The binding site on DNA-directed RNA polymerase subunit Rpo4 posed a problem of mixed chemistry. Its mostly helical surface was crowded with glutamates and lysines, with leucines, alanines and a phenylalanine among them, so a binder had to accommodate both signs of charge right beside nonpolar surface. We compared a series of antibody Fv variants against it. All structures and binding outcomes here were computed, and none came from an assay.

Target sequence: MENQDVTEKRLTLPQVKNVLEAIGEENLDQFQRRTLDYVKKFSKLDAKVAEELLEKLEKEFDLEEAEAVQVVNCMPETVDELRVFLASGRKIVETAKLEAIIALLDDSRVVK

Starting Fv: VH: EVQLVESGGGLVKPGGSLRLSCAASGFTFSHYSMHWVRQTPEKRLEWVATIRAVNDKTYFPDSVKGRFTISRDNAKNSLYLQMNSLRAEDTAVYYCARERFPPSSNPLLSRGVWGQGTTVTVSS VL: DIVMTQTPLSLSVTPGQPASISCKSSQRLQSSRGNNRLNWYLQKPGQSPQLLIYYASRRASGVPDRFSGSGSGTDFTLKISRVEAEDVGVYYCMQDIEYPYTFGGGTKVEIK

The two are predicted to dock like this:
């Protein structure tokens, strides 16, 4: 039941990892197992840190849900990289706002 | 060391005005949303104002909306609360507070920080 | 506005014994991401309030593990497993799910 919801929701890579691990690796089908292997390799954050970042990005920085998920999944290191995730939106985003977002991400990168 | 130091409190008559200041140190001030919270003589805590780090958007409860203004000067690492048309019920200790960040390698950045407060007394 | 109701108004606790404080909100505090936006603060005598618990159950940095938070939706509990002399003060719950942010009325905890 939870594994049917993983692909239909906007989840970050750490959240996908958490869901699949909660099912138990021995209970995963082949596709779910390959997905777990992928997210383990490319997840850049703990799922709890990712959840806090998402809430912060949406509430304090006014990002759309899809934008916030893409930012947390990729964890851009520069303003130019970050702009890529926001350029498809309707927002014109000031450089100072982008710098504040990068600072937020930088502070979170060093947590394990 | 992360510090917030409030100043500018005092005695003022009803209908008067007062400007509170909060000096910040030990963190990059411009990256944080900031708040004012007051504690009444009855020890109730009341949120008074917020200014966001990004876009400087401000928020107030109805009890002070239109009378209080919150502002910041990032170059001076300072937060301000301009209080106009003061009433007796505005008597309180006013705290400035920094917004909490997600967990990081520096735990002082990931927790909320409050100053020591400055007292405002509105009395005839 | 969300009304936050704390019970009891005061507690007198023998050192080493547990304490429990209830906070009920007039509306659900769960964000769209599933986080319960409920905070607990302690104000020790002569001090400003300090954060103990955020997201209903997560301890702030430096907070001893004898403090635990639980609950979801509208009903929340702060527990102190073994009250120490330094735990004396007034405990406040606070919601930050929506403006205006609101506090509970406080619970005074005293020793003997």
């Amino acid at each position: 039941m939870e594994n049917q919801d993983v692909t239909e929701k906007r989840l970050t890579l750490p959240q996908v990892k958490n869901v699949l691990e909660a099912i138990g690796e021995e209970n995963l089908d082949q596709f779910q197992r390959r997905t777990l292997d992928y997210v383990k390799k490319f997840s850049k954050l703990d799922a709890k840190v990712a959840e806090e970042l998402l809430e912060k990005l949406e509430k304090e920085f006014d990002l759309e849900e899809a934008e916030a998920v893409q930012v947390v999944n990729c964890m851009p290191e520069t303003v130019d990289e970050l702009r890529v995730f926001l350029a498809s939106g309707r927002k014109i985003v000031e450089t100072a706002k982008l710098e504040a977002i990068i600072a937020l991400l930088d502070d979170s990168r060093v947590v394990k | 060391e992360v510090q917030l130091v409030e100043s500018g409190g005092g005695l003022v008559k009803p209908g008067g005005s007062l400007r509170l200041s909060c000096a910040a140190s030990g963190f990059t001030f411009s990256h944080y949303s900031m708040h004012w919270v007051r504690q009444t003589p009855e020890k109730r805590l009341e949120w008074v104002a917020t200014i966001r780090a990004v876009n400087d958007k401000t928020y107030f409860p109805d009890s002070v909306k239109g009378r209080f203004t919150i502002s910041r000067d990032n170059a001076k690492n300072s937060l301000y609360l301009q209080m106009n048309s003061l009433r007796a019920e505005d008597t309180a200790v006013y705290y400035c507070a920094r917004e909490r960040f997600p967990p990081s390698s520096n735990p002082l950045l990931s927790r909320g920080v409050w100053g020591q407060g400055t007292t405002v007394t509105v009395s005839s | 506005d969300i009304v936050m109701t704390q019970t009891p108004l005061s507690l007198s606790v023998t050192p080493g014994q547990p304490a429990s404080i209830s906070c009920k909100s007039s509306q659900r505090l769960q964000s769209s991401r599933g986080n319960n936006r409920l905070n607990w603060y302690l104000q020790k005598p002569g001090q400003s309030p300090q954060l103990l618990i955020y997201y209903a159950s997560r301890r702030a940095s430096g907070v001893p593990d004898r403090f635990s938070g639980s609950g979801s939706g509208t009903d929340f509990t702060l527990k102190i497993s073994r009250v120490e002399a330094e735990d004396v003060g007034v405990y406040y719950c606070m919601q930050d799910i929506e403006y205006p942010y609101t506090f509970g009325g406080g619970t005074k905890v005293e020793i003997k």

Binder residues carry HC for the heavy chain or LC for the light chain, and residues without a prefix belong to the target. Numbering is sequential along each chain. Each mutant was built on, and compared with, the best design so far, called the reference.

## Mutant 1: HC P102L + LC I97L

HC P102, in CDR-H3, rested against E52, L53 and L104, while LC I97, in CDR-L3, only grazed K59. With both edits, the binder was predicted to bind more readily, and it became the reference.

The leucines kept the same partners. HC L102 may have filled the space by L53 and L104 better than proline, but neither edit was tested alone, so the credit belongs to the pair.

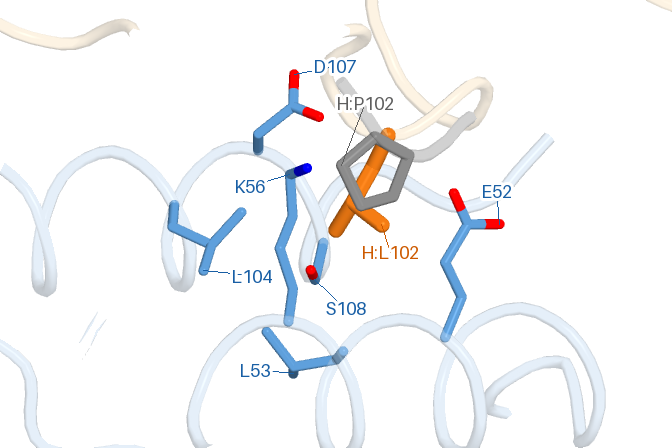
HC P102L, with the old side chain gray, the new one orange and target residues, including E52, L53 and L104, blue. Dashes in these pictures mark polar contacts in a single prediction; the text goes by what most predictions agree on, which may be fewer bonds.

## Mutant 2: LC S31I

LC S31, in CDR-L1, formed a hydrogen bond with E55. With isoleucine there, predicted engagement was greatly reduced relative to the reference.

The complex could not be modelled reliably. The edit removed a hydroxyl and put a branched hydrocarbon where a carboxylate had been bound, which probably cost the hydrogen bond and crowded the site.

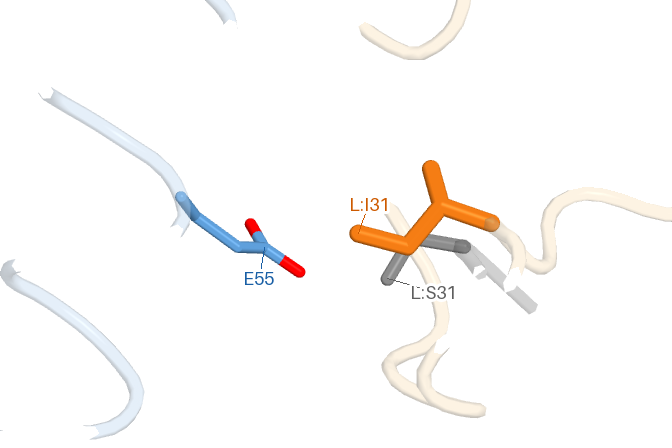
LC S31I beside target E55.

## Mutant 3: HC E99Y

HC E99, in CDR-H3, made a salt bridge with K56 but also lay against the like-charged E60. The tyrosine variant's affinity was estimated to be far lower than that of the reference.

No dependable pose emerged. Any relief from repulsion by E60 was presumably outweighed by losing the charge pair or by forcing a large ring into the base of the loop.

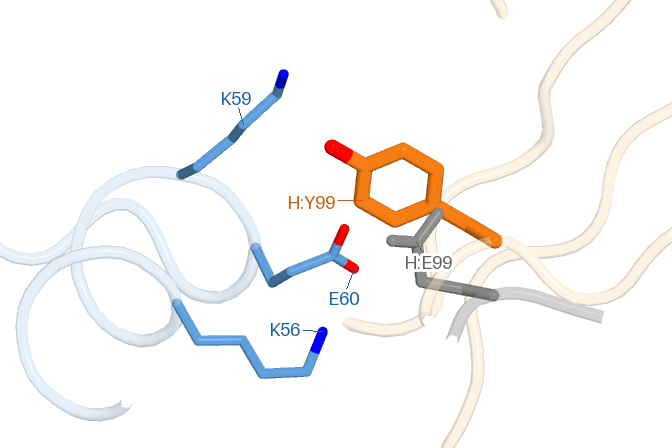
HC E99Y laid onto the earlier design's pose, with target K56, K59 and E60.

## Mutant 4: HC D56W

HC D56, in CDR-H2, made only marginal contact with K97. Replacing it with tryptophan gave a predicted loss of affinity.

The indole found no lasting partner on the target. Even a loosely placed aspartate may have offered some attraction to the lysine, which tryptophan could not replace.

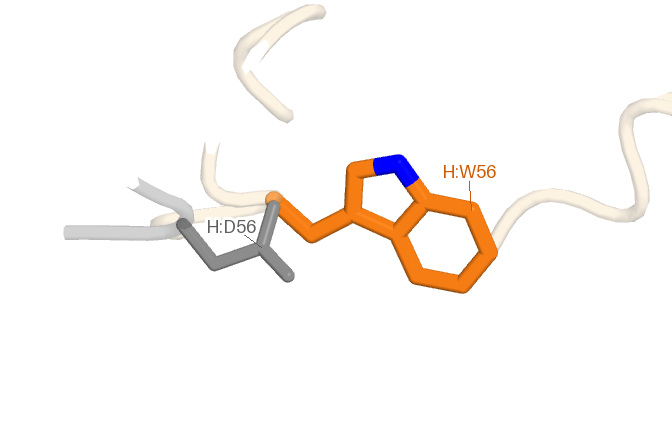
HC D56W, with no target residue near enough to be drawn.

## Mutant 5: HC S105N

HC S105, in CDR-H3, brushed V110 near the target's C-terminus. The change seemed to do nothing for predicted binding and was not kept.

Asparagine settled against V111, while LC R37 stopped packing against E55. These small shifts may have cancelled, or this edge of the site may have mattered little.

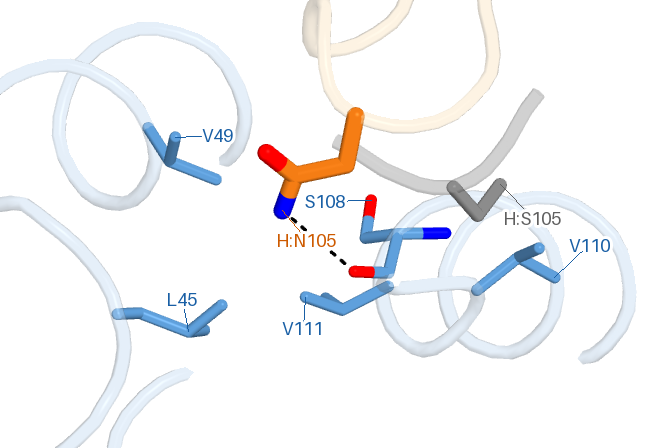
HC S105N, with the old binder laid onto the new pose, near target S108, V110 and V111.

## Mutant 6: HC S104D + LC R33S

HC S104, in CDR-H3, lightly touched D107. LC R33, in CDR-L1, formed salt bridges with E51, E58 and E65 and lay along L54 and E55. The computed affinity of the double mutant trailed that of the reference by a wide margin.

Its placement on the target was uncertain. One edit put an acid near D107 and the other withdrew a positive charge from a glutamate cluster, so either or both could have been responsible.

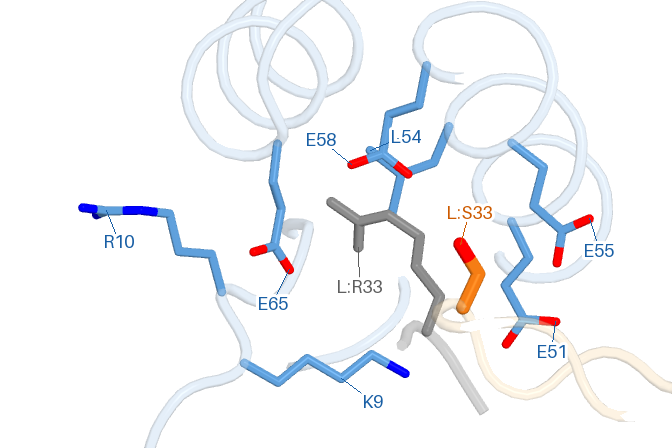
LC R33S among target E51, L54, E55, E58 and E65.

## Mutant 7: HC L102I + LC R33K

HC L102 sat against E52, L53 and L104, and LC R33 paired with E51, E58 and E65. After these conservative swaps, the binder was expected to bind far less readily.

There was no trustworthy pose to inspect. Isoleucine branches closer to the backbone than leucine, and lysine keeps arginine's charge without its broad hydrogen-bonding group. Shape therefore probably mattered at one or both positions.

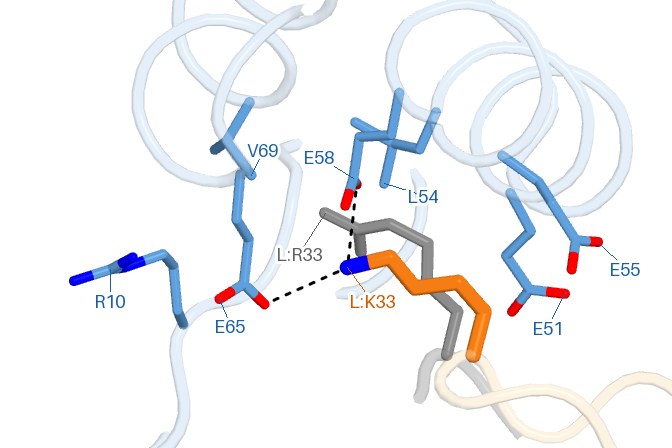
LC R33K with target E51, L54, E55, E58 and E65.

## Mutant 8: LC R28E

LC R28, in CDR-L1, had no persistent contact with the target. With its charge reversed, modelled engagement was comparable to the reference, which was retained.

Glutamate found no partner either, suggesting that charge on this loop counted for little away from the contact surface.

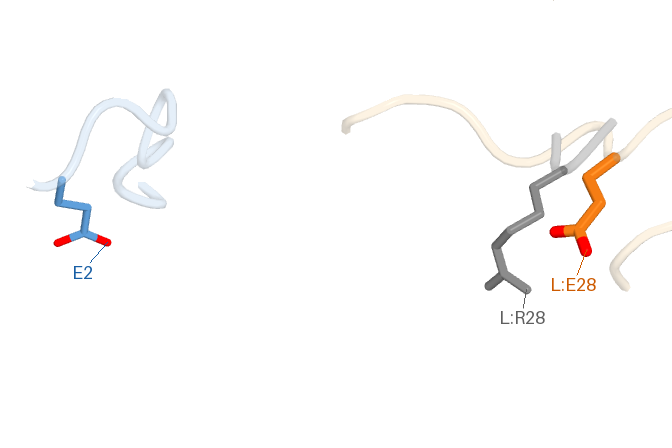
LC R28E with target E2.

## Mutant 9: LC R33V

This edit changed only LC R33, the partner of E51, E58 and E65. The variant's affinity was estimated to be lower than that of the reference.

Valine made packing contacts with E51, L54 and E55, and LC R58 picked up a salt bridge to E51. These apparently did not make up for the arginine's reach into the acidic cluster, a reading also consistent with the serine and lysine double mutants.

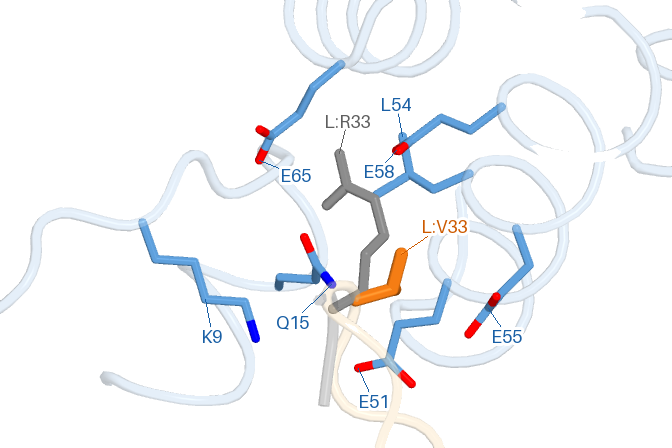
LC R33V near target E51, L54, E55, E58 and E65.

## Mutant 10: HC F101G

HC F101, in CDR-H3, leaned on L104 and D107. Removing its side chain gave a predicted gain in affinity, and this mutant became the reference.

Glycine only skimmed K56. Elsewhere, LC R37 lost both its packing against E55 and its unfavorable closeness to K59. The contacts did not clearly explain the gain, though glycine may have let the loop seat its neighbors with less strain.

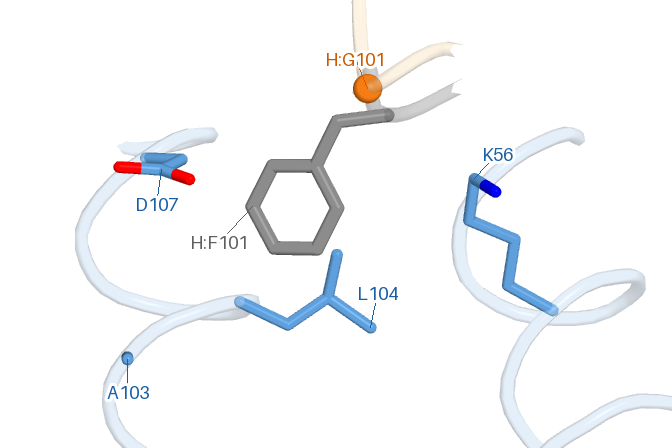
HC F101G with target K56, A103, L104 and D107.

## Mutant 11: LC R37E

LC R37, in CDR-L1, held a salt bridge to E55. In the predictions, reversing its charge appeared to hurt binding.

The new glutamate paired with K59 but sat close to E55. Salt bridges also formed from HC E99 to K56 and from LC D96 to K59, while LC R33 and LC N35 lost their packing against E55. Disturbing the network around E55 probably cost more than the added pairs returned.

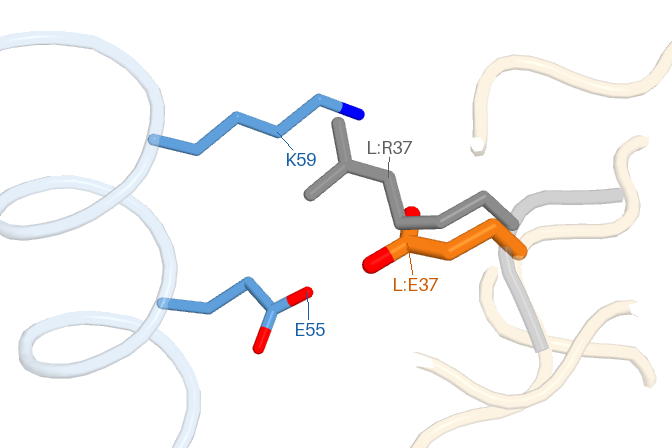
LC R37E with target E55 and K59.

## Mutant 12: HC A53P

HC A53, in CDR-H2, made no stable contact with the target. The predicted affinity conferred by proline exceeded that of the reference, and the edit was carried forward.

The proline ring met F61, HC D56 gained a salt bridge to K97, and LC R33 was no longer near the like-charged R10. Proline plausibly supplied nonpolar contact while holding the loop in a useful shape.

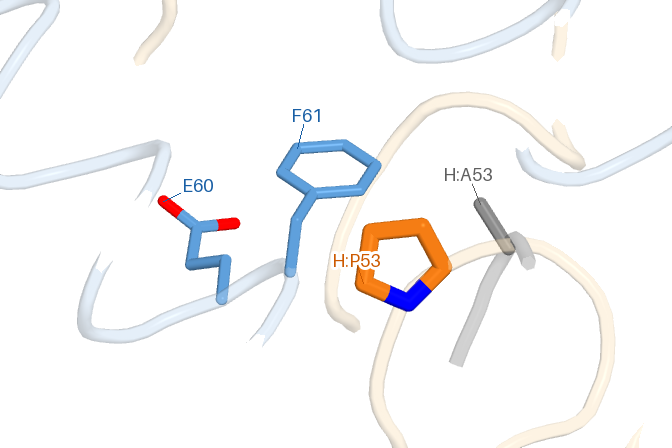
HC A53P beside target E60 and F61.

## Mutant 13: LC R58Y

LC R58, in CDR-L2, lay against K48, hydrogen-bonded to its backbone and formed a salt bridge with E52. With tyrosine, the binder was predicted to bind about as before, so the arginine stayed.

Tyrosine preserved only the packing against K48. LC R33 and LC N35 gained contact with E51, including a hydrogen bond from LC N35, which may have offset the lost polar interactions.

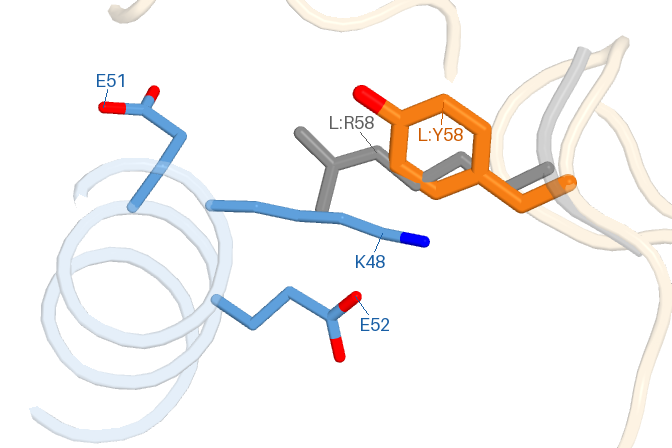
LC R58Y with target K48, E51 and E52.

## Mutant 14: HC V54D + LC R58Q

HC V54, in CDR-H2, covered A96 and K97, while LC R58 engaged K48 and E52. Together, the edits reduced computed engagement relative to the reference.

Aspartate still touched K97 but left A96, and HC D56 lost its salt bridge to K97. Glutamine scarcely reached K48, although LC N35 gained a hydrogen bond to E51. Poorer packing at either position could have contributed, and the effects were not separated.

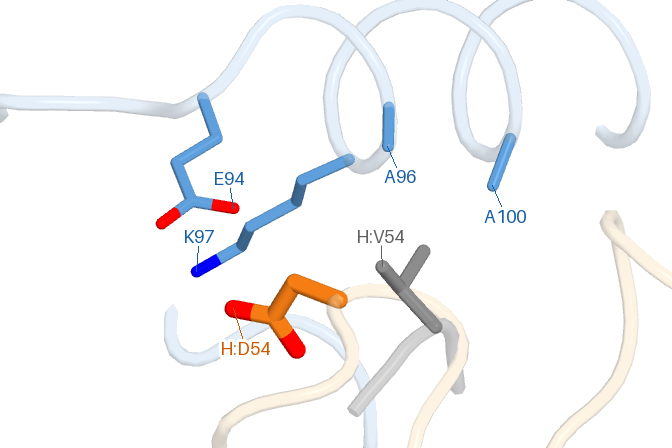
HC V54D near target E94, A96, K97 and A100.

## Mutant 15: HC S33F + LC E98M

HC S33, in CDR-H1, hydrogen-bonded to E60, and LC E98, in CDR-L3, had a glancing contact with K59. The pair of edits produced a large predicted loss of affinity.

Phenylalanine pressed against E60 with no hydrogen bond, and methionine made no steady contact. HC R52 lost its hold on E60 and the K59 backbone, HC H31 left A100, and HC R100 and LC R37 came near target lysines. The ring probably displaced its neighbors, although a cost from the LC edit could not be excluded.

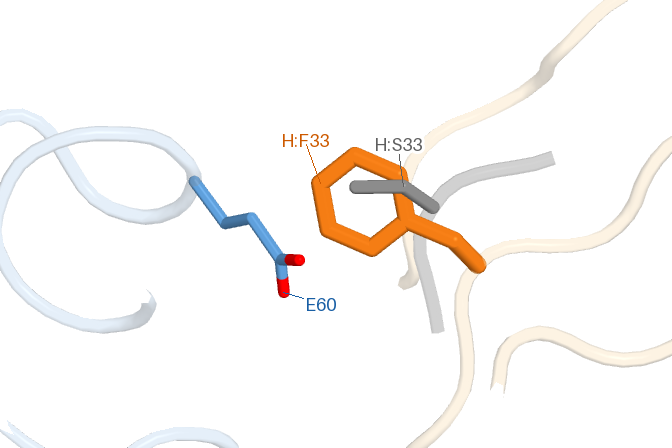
HC S33F beside target E60.

## Mutant 16: HC P53N

HC P53 rested on F61 in the reference. The change to asparagine seemed to weaken modelled binding.

Asparagine made only faint contacts with F61, A96, K97 and A100, and the hydrogen bond from HC S33 to E60 disappeared. Like the original alanine, it lacked proline's ring and backbone restraint, which may explain why both fared worse.

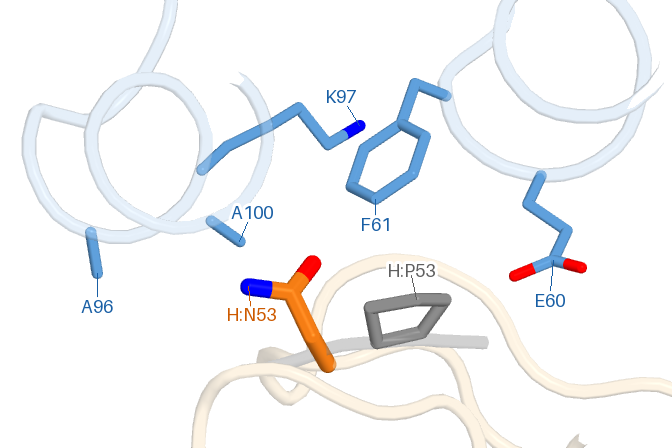
HC P53N with target E60, F61, A96, K97 and A100.

## Mutant 17: LC N35T

LC N35, in CDR-L1, lay against E55 and hydrogen-bonded to it. The affinity expected with threonine roughly equalled that of the reference, and the edit was not adopted.

Threonine kept those interactions and added a hydrogen bond to E51, while LC R33 lost its packing against E55. Either small hydrogen-bond donor apparently served here.

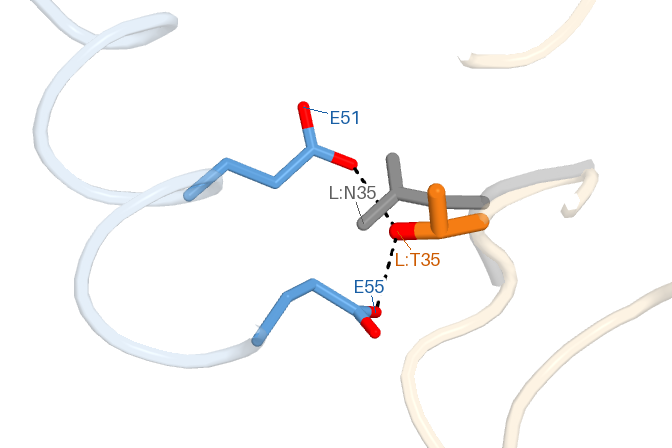
LC N35T with target E51 and E55.

## The best design

The best design was mutant 12, which carried HC A53P + HC F101G + HC P102L + LC I97L. It was predicted to bind far better than the starting Fv, and its interface was modelled with confidence.

Final Fv: VH: EVQLVESGGGLVKPGGSLRLSCAASGFTFSHYSMHWVRQTPEKRLEWVATIRPVNDKTYFPDSVKGRFTISRDNAKNSLYLQMNSLRAEDTAVYYCARERGLPSSNPLLSRGVWGQGTTVTVSS VL: DIVMTQTPLSLSVTPGQPASISCKSSQRLQSSRGNNRLNWYLQKPGQSPQLLIYYASRRASGVPDRFSGSGSGTDFTLKISRVEAEDVGVYYCMQDLEYPYTFGGGTKVEIK

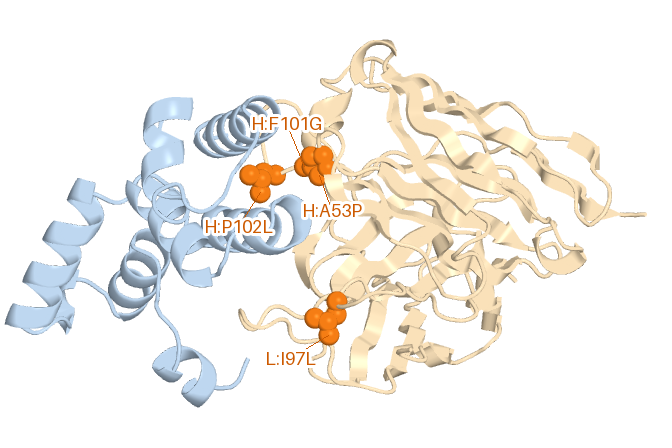
The whole final complex, with the target pale blue, the binder pale orange and side chains that differ from the start as orange spheres.

## What this target wants

On the acidic helix, the predictions favored arginines and small hydrogen-bond donors. LC S31, LC N35 and LC R37 converged on E55, LC R33 reached E58, and HC R100, LC Y54 and LC R58 met E52. Further along, HC S33 and HC R52 engaged the stretch from K59 to D62. Placement seemed to matter more than net charge, since a reversal was tolerated at LC 28 but penalized at LC 37.

On the nonpolar surface, the favored design had proline at HC 53 against F61, valine at HC 54 against A96, and leucine at HC 102 against L53 and L104, preceded by glycine at HC 101. Single edits supported the proline and glycine, whereas the evidence for valine and leucine came from paired edits. There was latitude for threonine at LC 35, tyrosine at LC 58 and asparagine at HC 105.

The predictions argued against shortening LC R33, putting an acid beside E55, or placing bulky hydrophobic side chains at the polar positions LC 31, HC 56, HC 99 and probably HC 33. Overall, they favored preserving the polar network around the glutamates while adjusting the shape of the HC loops over the nonpolar patches.